The target is a peroxiredoxin family protein from Cytophagales.

Target sequence: MLADKRKITIHRRGQANVDGQTIQLSELKGKYTLIEFWASWCGPCRAFNPELVELYNDQGFEILGVSLDSNKEKWEKAIEKDGLTWPNVSDLKGDNNEAAMIYGVRDIPDNFLIDENGIIIDRFIRGEKLQMRLKQLFNEKDGL

Starting minibinder: MSPGIKFTKKVLALYAPPGYSLEEAVEVLENIGAEEIESHEMSESNKSYFFEYEGEELMPANAGEVVALFDVPDKVKEKLPVVQ

Computed backbone of the complex, before any changes:
């Protein structure tokens, strides 16, 4: 049965990291990428971050953080406080983040797990479900 | 006891036992002399405040079904209510 999976396309110009460097999704070369929509002011997001950091350190997948912050200093502090070492971008437009609007992200946390072809293979996946999904995906690649 | 961030190693949840509302957490901070500098509400379940206390920032916020206090300095912890 054919699954109806969208191909994800980030905003044409990308969004900037905290150093002002524009990063586009197409620049990430991983087999699997989690696009994590969050913000420094988002309690549920911050609560999830420590678990995500542990999983990132244990698994070889990519993460792109897309922040709905409007205050750069709070965004930078939250990245540092939570130990987020993956690429993190924002247009600093808060709830009106253009990537969030394009992909229909109406509340956060939200995320998209995409494969190497940009196909969305899961949405709003976290915790044990995310961990098990990643193990399954990497075992399939290893078992070739 | 409801599940919550208190049970994670990375988030201090002594401020978010069952029965604490976000407003009660805010009141506790105000009573020790902290001052609200900003707030945010994306939804009823995703609301947060930023407070300043003795030059440090801290963030009471909804965190699922509990209230959590993020970024708590050690010197502030001893002034908060003991949780069970």
């Amino acid at each position: 049965m054919l699954a109806d999976k969208r191909k994800i396309t980030i905003h044409r110009r990308g969004q900037a990291n905290v150093d002002g460097q524009t990063i586009q999704l197409s620049e990430l070369k991983g087999k699997y990428t989690l696009i994590e929509f969050w913000a420094s002011w988002c309690g549920p997001c911050r609560a999830f971050n420590p678990e995500l950091v542990e999983l990132y350190n244990d698994q070889g997948f990519e993460i792109l953080g897309v922040s709905l912050d409007s205050n750069k200093e709070k965004w930078e502090k939250a990245i540092e406080k939570d130990g987020l070492t993956w690429p993190n971008v924002s247009d600093l437009k808060g709830d009106n983040n253009e990537a969030a609007m394009i992909y229909g992200v109406r509340d956060i946390p939200d995320n998209f797990l995409i494969d190497e072809n940009g196909i969305i293979i899961d949405r709003f996946i976290r915790g044990e479900k995310l961990q098990m999904r990643l193990k399954q995906l990497f075992n399939e690649k290893d078992g070739l | 006891m409801s599940p919550g961030i208190k049970f994670t190693k990375k988030v201090l949840a002594l401020y978010a036992p069952p029965g604490y509302s976000l407003e009660e957490a805010v009141e506790v901070l105000e009573n020790i002399g902290a001052e609200e500098i900003e707030s945010h509400e994306m939804s009823e379940s995703n609301k947060s405040y930023f407070f300043e206390y003795e030059g440090e920032e801290l963030m009471p916020a909804n965190a699922g079904e509990v209230v959590a206090l993020f970024d708590v300095p050690d010197k502030v912890k001893e002034k908060l209510p003991v949780v069970q």

Every structure and binding outcome described here was predicted by computation, and none was measured.

Step 1 made N46M and F70L in the starting design, the initial reference. Binder Asn46 had rested against the target's Cys42 and hydrogen-bonded to its Ile108 backbone, while Phe70 had covered the target's Gly43, Arg46 and Ala47. The pair was predicted to impair binding severely, and no reliable binding mode emerged. Methionine lacks the amide for that bond and leucine is smaller than phenylalanine, so either could have contributed.

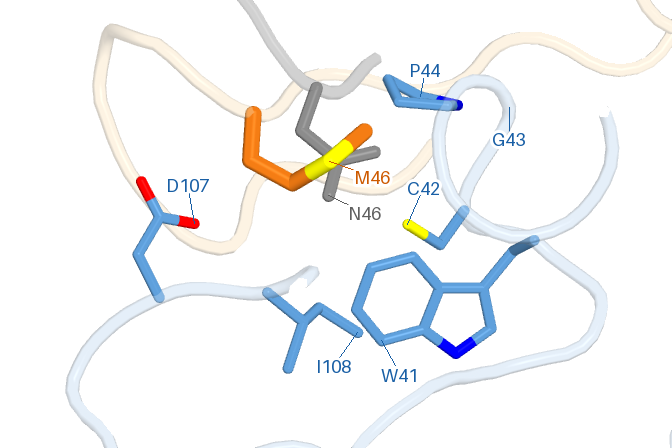
N46M near target Trp41, Cys42, Asp107 and Ile108, with the old side chain gray, the new one orange and target residues blue. Dashes in these pictures mark polar contacts in a single prediction; the discussion ignores those that don't recur across predictions.

Step 2 combined E41K, A61P and F70Y. Binder Glu41 had no lasting contact, Ala61 grazed the target's Gly43, and Phe70 lay on the helix containing that glycine. The modelled interface deteriorated sharply, leaving the binder's placement uncertain. Proline removes a backbone hydrogen-bond donor and may have distorted its strand, though the charge reversal or the added hydroxyl could also have mattered.

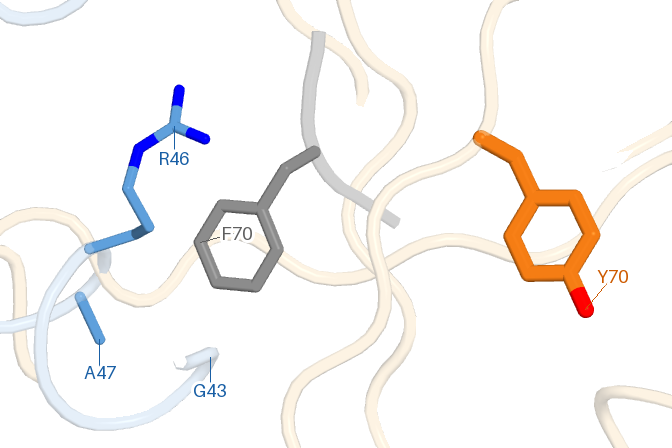
F70Y beside target Gly43, Arg46 and Ala47, overlaid on the reference pose.

Step 3 introduced I5M, K10H and F50V. Binder Ile5 had no regular partner, Lys10 leaned on the target's Pro50, and Phe50 packed against its Trp41 and Lys74. Predicted binding diminished greatly, with no dependable pose. A small valine would probably cover the tryptophan poorly, but its effect was not isolated.

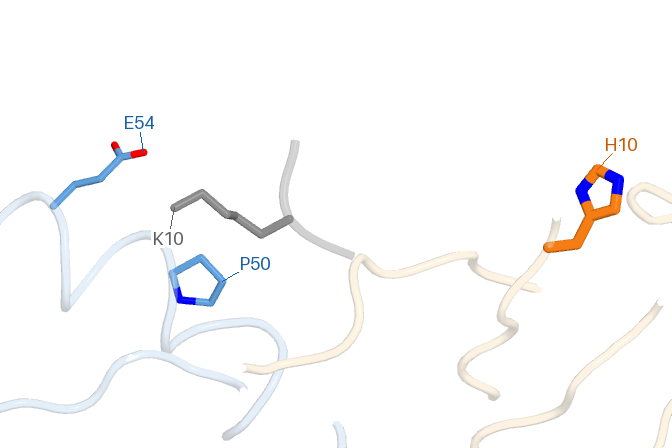
K10H with target Pro50 and Glu54, superimposed on the reference pose.

Step 4 paired I37L with E41R. Binder Ile37 only brushed the target's Lys74, and Glu41 made no persistent contact. The modelled interface deteriorated badly and the binder found no well-defined position. The contacts do not explain so large a loss.

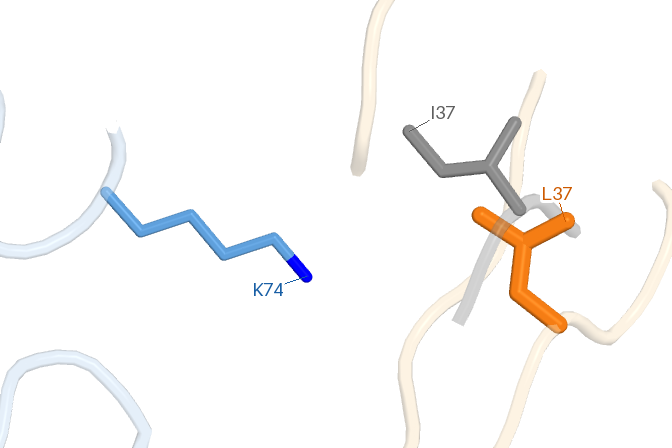
I37L next to target Lys74.

Step 5 brought in S48N, F70V and D71L. Binder Ser48 had hydrogen-bonded to the target's Trp41 backbone, Phe70 had sat on its helix, and Asp71 had formed a salt bridge with its Arg46 while lying near its Lys81 and Asp82. These mutations were predicted to impair binding heavily, and no credible pose remained. Losing a ring and a charge pair while enlarging the serine may have unsettled several anchors at once.

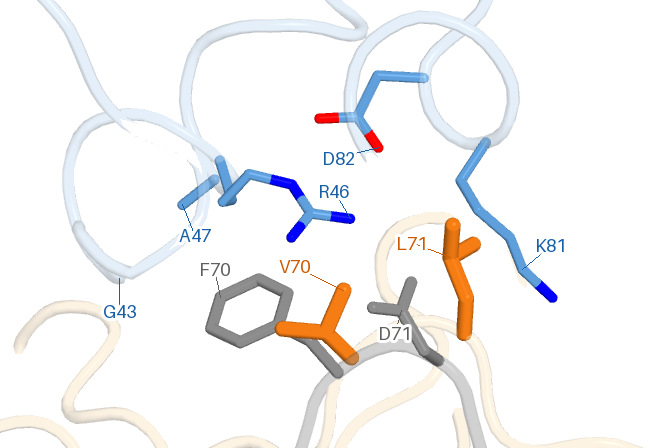
F70V and D71L on the reference pose, with target Gly43, Arg46, Ala47, Lys81 and Asp82.

Step 6 made S21T, at a binder loop position with no sustained target contact. The mutation was predicted to boost binding, and this design became the reference. Thr21 did not engage the target either, but binder Glu38 gained a salt bridge to the target's Lys74, while Lys10 left the target's Pro50. The benefit was presumably indirect, perhaps a small adjustment of the fold.

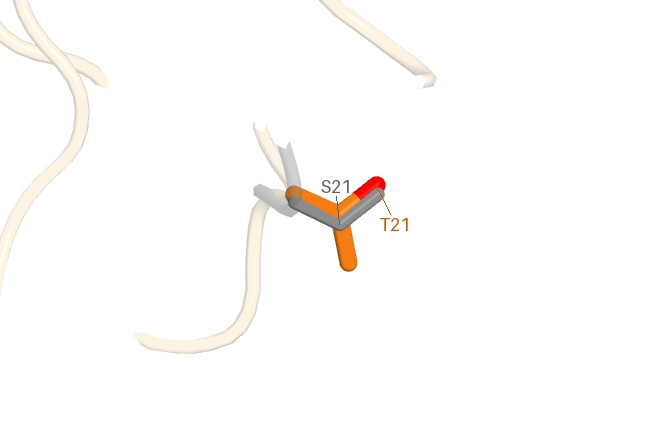
S21T, with no target residue near enough to show.

Step 7 combined N62T and F70Y. Binder Asn62 lightly touched the target's Gly43 and Pro44, close to where Phe70 packed. The modelled interface deteriorated steeply, with no trustworthy arrangement of the chains. Tyrosine's hydroxyl may have lacked room or a partner, although the branched threonine could also have been responsible.

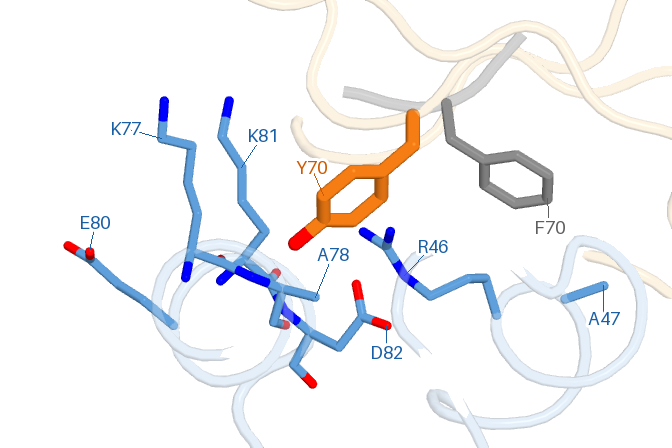
F70Y laid onto the reference pose, with target Arg46, Ala47, Lys77, Lys81 and Asp82 among the residues shown.

Step 8 tried F50N, E57D and F70Y. Binder Phe50 had packed on the target's Trp41 and Lys74, Glu57 had paired with that lysine, and Phe70 had covered the target's Gly43, Arg46 and Ala47. Predicted binding was greatly diminished and the pose was unresolved. Asparagine offers little nonpolar surface, and aspartate may have been too short to reach the lysine.

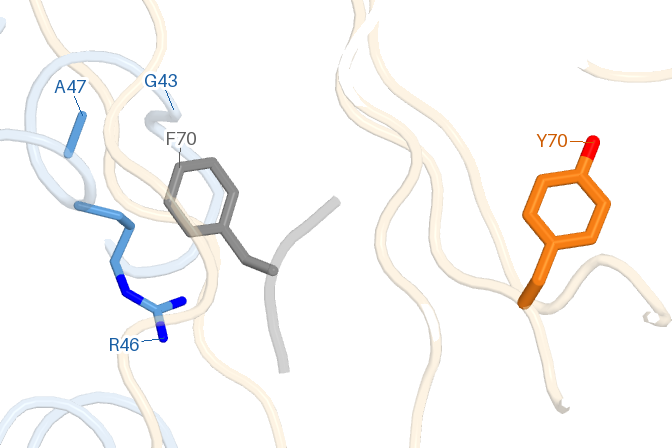
F70Y against target Gly43, Arg46 and Ala47, placed on the reference pose.

Step 9 joined F70L with D71W, replacing the binder's ring on the target helix and its salt bridge to the target's Arg46. The pair was predicted to impair binding, and the binder shifted. Leu70 kept the target's Arg46 and Ala47 but lost its Gly43, and Trp71 packed on its Arg46 and Lys81. Binder Ser48, Met59 and Ala61 now met that glycine, while Met59 left the target's Trp41 and Phe50 left its Lys74. The new packing apparently did not repay these losses. Since Leu70 allowed a pose here, suspicion for step 1 leaned toward N46M.

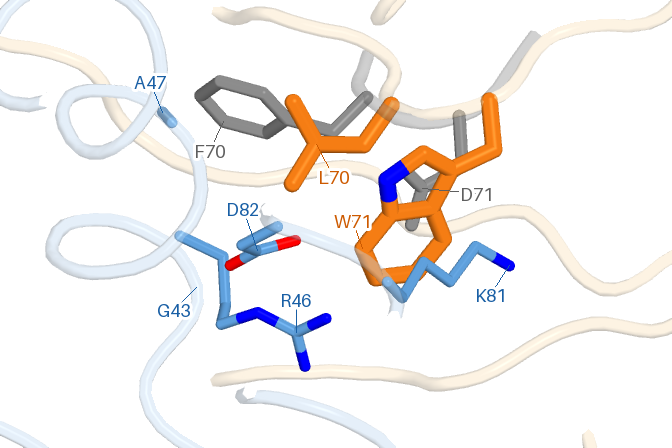
F70L and D71W with target Gly43, Arg46, Ala47, Lys81 and Asp82, the old binder laid onto the new pose.

Step 10 made V11R, H40T and N62D. Binder Val11 had packed on the target's Pro50 and Asp82, His40 had lain against its Trp41 and hydrogen-bonded to its Asp95, and Asn62 had skimmed its Gly43 and Pro44. The modelled interface deteriorated drastically, with no settled pose. Threonine probably could not fill both of histidine's roles, and arginine may have crowded position 11.

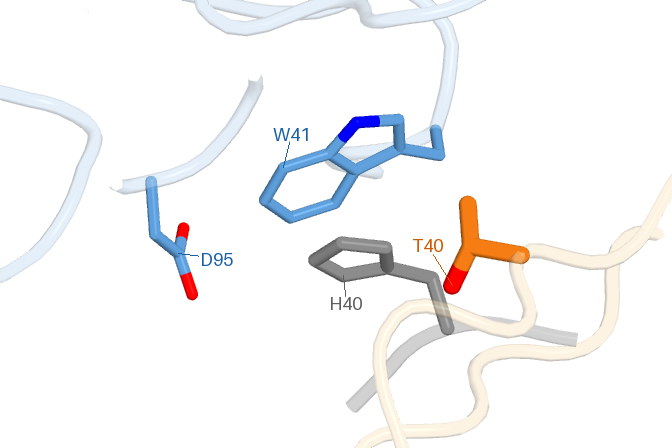
H40T beside target Trp41 and Asp95.

Step 11 paired A63V with D71Q. Binder Ala63 just reached the target's Gly43, Pro44 and Ala47, and Asp71 was bridged to its Arg46. The mutations were predicted to diminish binding greatly, and the binder could not be placed reliably. Glutamine removed the like-charge pairing with the target's Asp82 but also the salt bridge, and valine may have been too bulky against the helix.

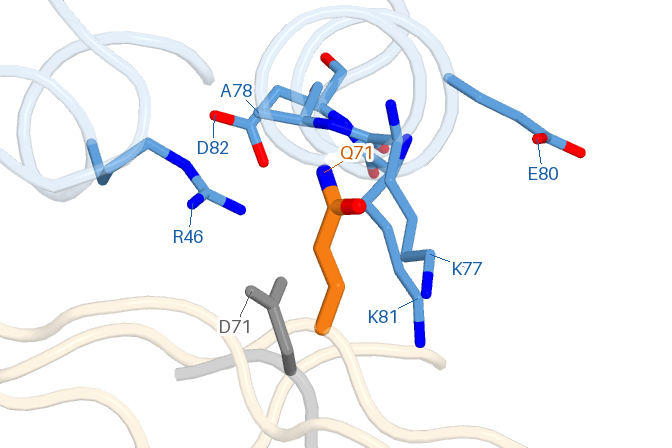
D71Q overlaid on the reference pose, near target Arg46, Lys77, Lys81 and Asp82.

Step 12 combined F50L and F70Y, altering the binder ring on the target's Trp41 and Lys74 and the one on its Gly43, Arg46 and Ala47. Predicted binding was severely impaired, with no convincing pose. Leucine may not have replaced a flat aromatic face. Every variant carrying Tyr70 had now lost its pose, though always alongside other mutations.

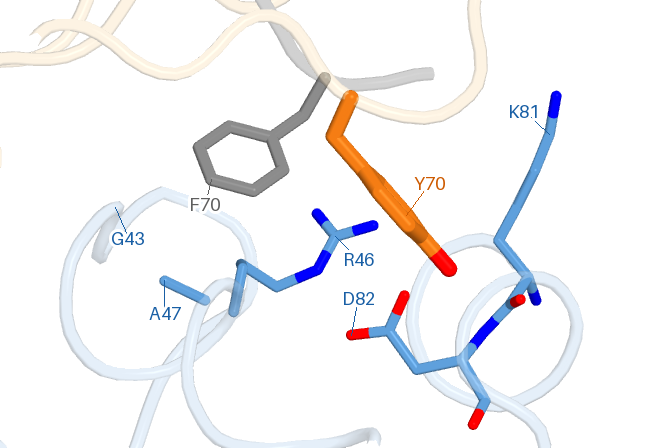
F70Y set on the reference pose, with target Gly43, Arg46, Ala47, Lys81 and Asp82.

Step 13 introduced M59A and A63S. Binder Met59 had packed against the target's Trp41, and Ala63 had lightly met its Gly43, Pro44 and Ala47. The modelled interface deteriorated greatly and the binding mode became uncertain. Alanine probably left part of the tryptophan uncovered, while serine put a hydroxyl beside a nonpolar patch.

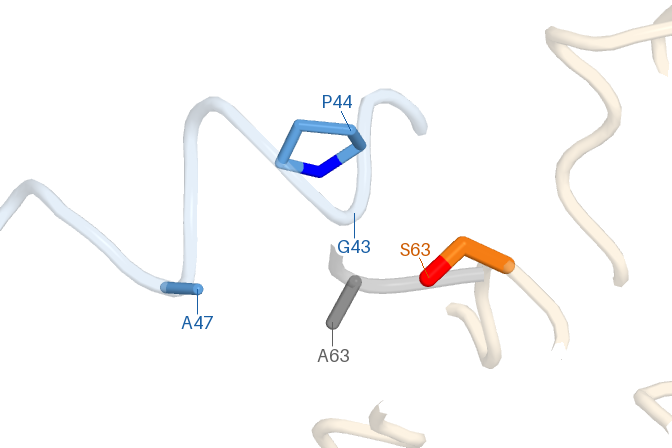
A63S superimposed on the reference pose, by target Gly43, Pro44 and Ala47.

Step 14 made L12N, N62D and P81E. Binder Leu12 and Pro81 had no lasting target contacts, and Asn62 grazed the target's Gly43 and Pro44. The set was predicted to boost binding greatly and became the reference. Asn12 hydrogen-bonded to the target's Arg46 backbone and Asp82 side chain and packed on its Pro50, while binder Asn46 gained packing on the target's Pro44. Asp62 kept its light contact and Glu81 made none. The new amide was the most plausible source of the gain, though it was not tested alone. Tolerance of Asp62 here also pointed to V11R or H40T in step 10.

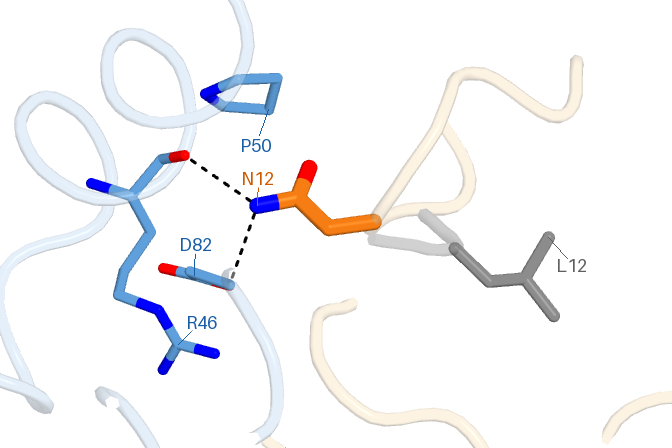
L12N with target Arg46, Pro50 and Asp82.

Step 15 paired N12K with S48G. Binder Asn12 had engaged the target's Arg46, Pro50 and Asp82, and Ser48 had bonded to its Trp41 backbone. The pair was predicted to diminish binding sharply. Lys12 bonded instead to the target's Lys81 backbone, and Gly48 hardly reached the tryptophan. Binder Met42 gained packing on the target's Leu68 and Asp95, and Phe50 on its Ser40, but Asn46 left its Pro44. The short polar side chains had probably positioned the binder in a way that extra packing could not.

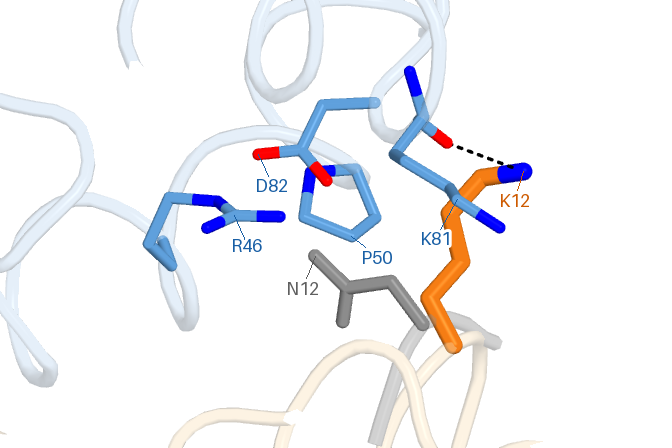
N12K among target Arg46, Pro50, Lys81 and Asp82.

Step 16 made V66T, at a binder strand position without a regular target partner. Predicted binding was essentially unchanged, and the reference was kept. Thr66 also stayed clear of the target, although binder Tyr15 gained packing on the target's Ala47. Threonine's similarity in shape to valine may explain the tolerance.

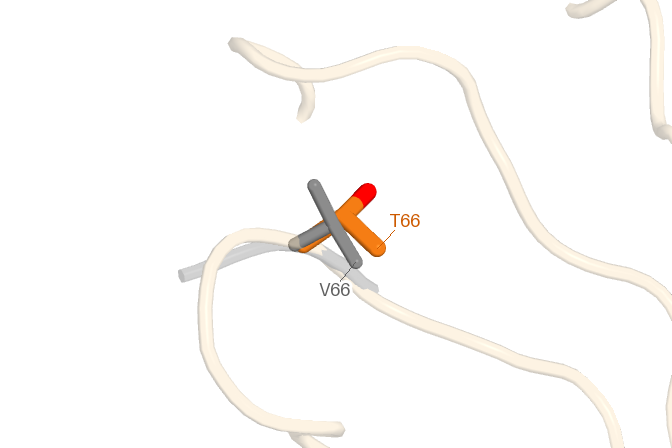
V66T, with no target residue close enough to draw.

Step 17 combined V11A and P60V. Binder Val11 rested on the target's Pro50, and Pro60 had no sustained contact. The modelled interface improved, making this design the reference. Ala11 still packed on the proline and Val60 remained uninvolved, so the contacts do not account for the gain. Valine may have suited the strand better than proline, or alanine may have fitted more easily.

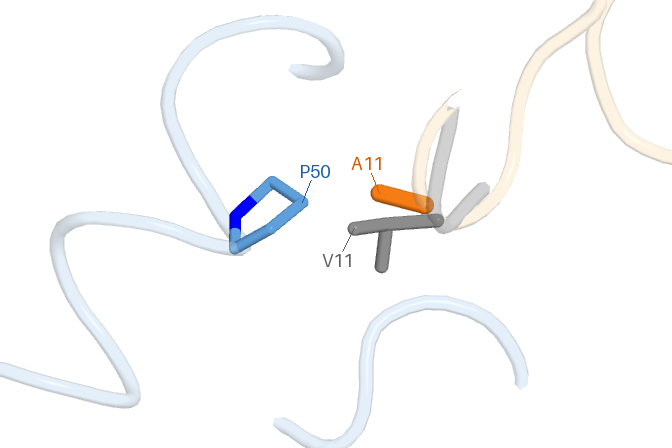
V11A against target Pro50.

Step 18 tried Y15L, where the binder's tyrosine only brushed the target's Ala47. The modelled interface held about level, and the reference stayed. Leu15 made no lasting contact, suggesting that the ring had contributed little.

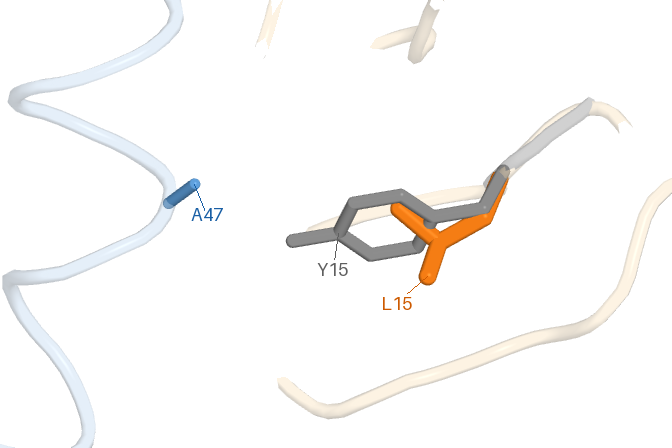
Y15L near target Ala47.

Step 19 introduced A61Q and D62Q. Binder Ala61 skimmed the target's Gly43, and Asp62 its Gly43 and Pro44. The pair was predicted to impair binding heavily. Gln61 packed on the glycine and bonded to its backbone, while Gln62 lost contact. Binder Ser48 and Ala63 gained packing on the target's Trp41 and Pro44, respectively, but Ala11 left its Pro50, and Ser43 and Asn46 lost their hydrogen bonds to its Asp107. The longer side chains may have levered the binder away from those anchors.

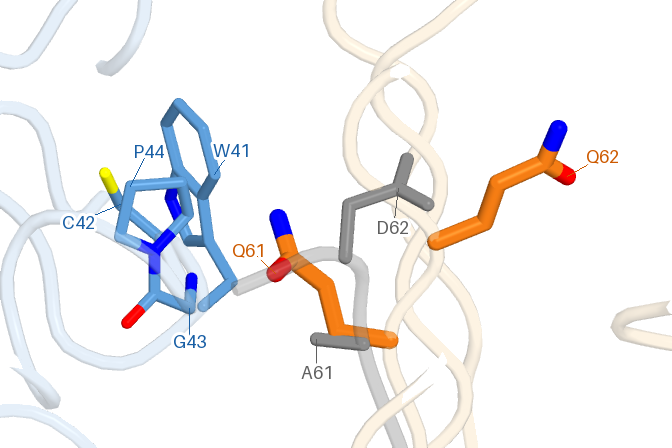
A61Q and D62Q beside target Trp41, Cys42, Gly43 and Pro44.

The best design came from step 17 and carried V11A, L12N, S21T, P60V, N62D and P81E. Its interface was modelled with confidence, and it was predicted to bind far better than the start.

Final sequence: MSPGIKFTKKANALYAPPGYTLEEAVEVLENIGAEEIESHEMSESNKSYFFEYEGEELMVADAGEVVALFDVPDKVKEKLEVVQ

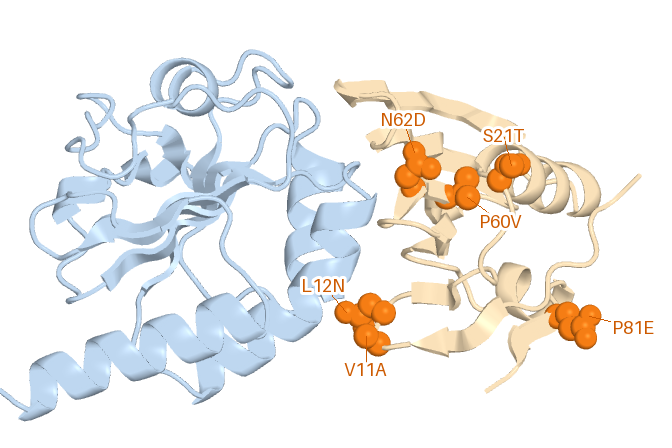
The final complex, with the target pale blue, the binder pale orange and side chains differing from the start as orange spheres.

The predictions favored keeping the original anchors and refining their surroundings, though most positions were changed only in combination. The target's Trp41 was best served by ring-bearing and nonpolar side chains, namely binder His40, Met42, Phe50 and Met59, with Ser48 bonding to its backbone. Compact polar groups suited the neighboring target loops: binder His40 bonded to Asp95, Ser43 and Asn46 to Asp107, and Asn46 also to the Ile108 backbone. Acidic binder residues met the target's positive charges, Glu38 and Glu57 at Lys74 and Asp71 at Arg46.

Along the target helix, the models favored binder Phe70 over Gly43, Arg46 and Ala47, and a small nonpolar residue at binder position 11 against Pro50. Asparagine at binder position 12 accompanied the largest gain, although its contacts were not among the final model's main ones. The predictions argued against shrinking the side chains around the target's Trp41, replacing binder Phe70, neutralizing Asp71, or adding bulk at binder positions 61 to 63. New contacts did not pay off when they came at the cost of these anchors.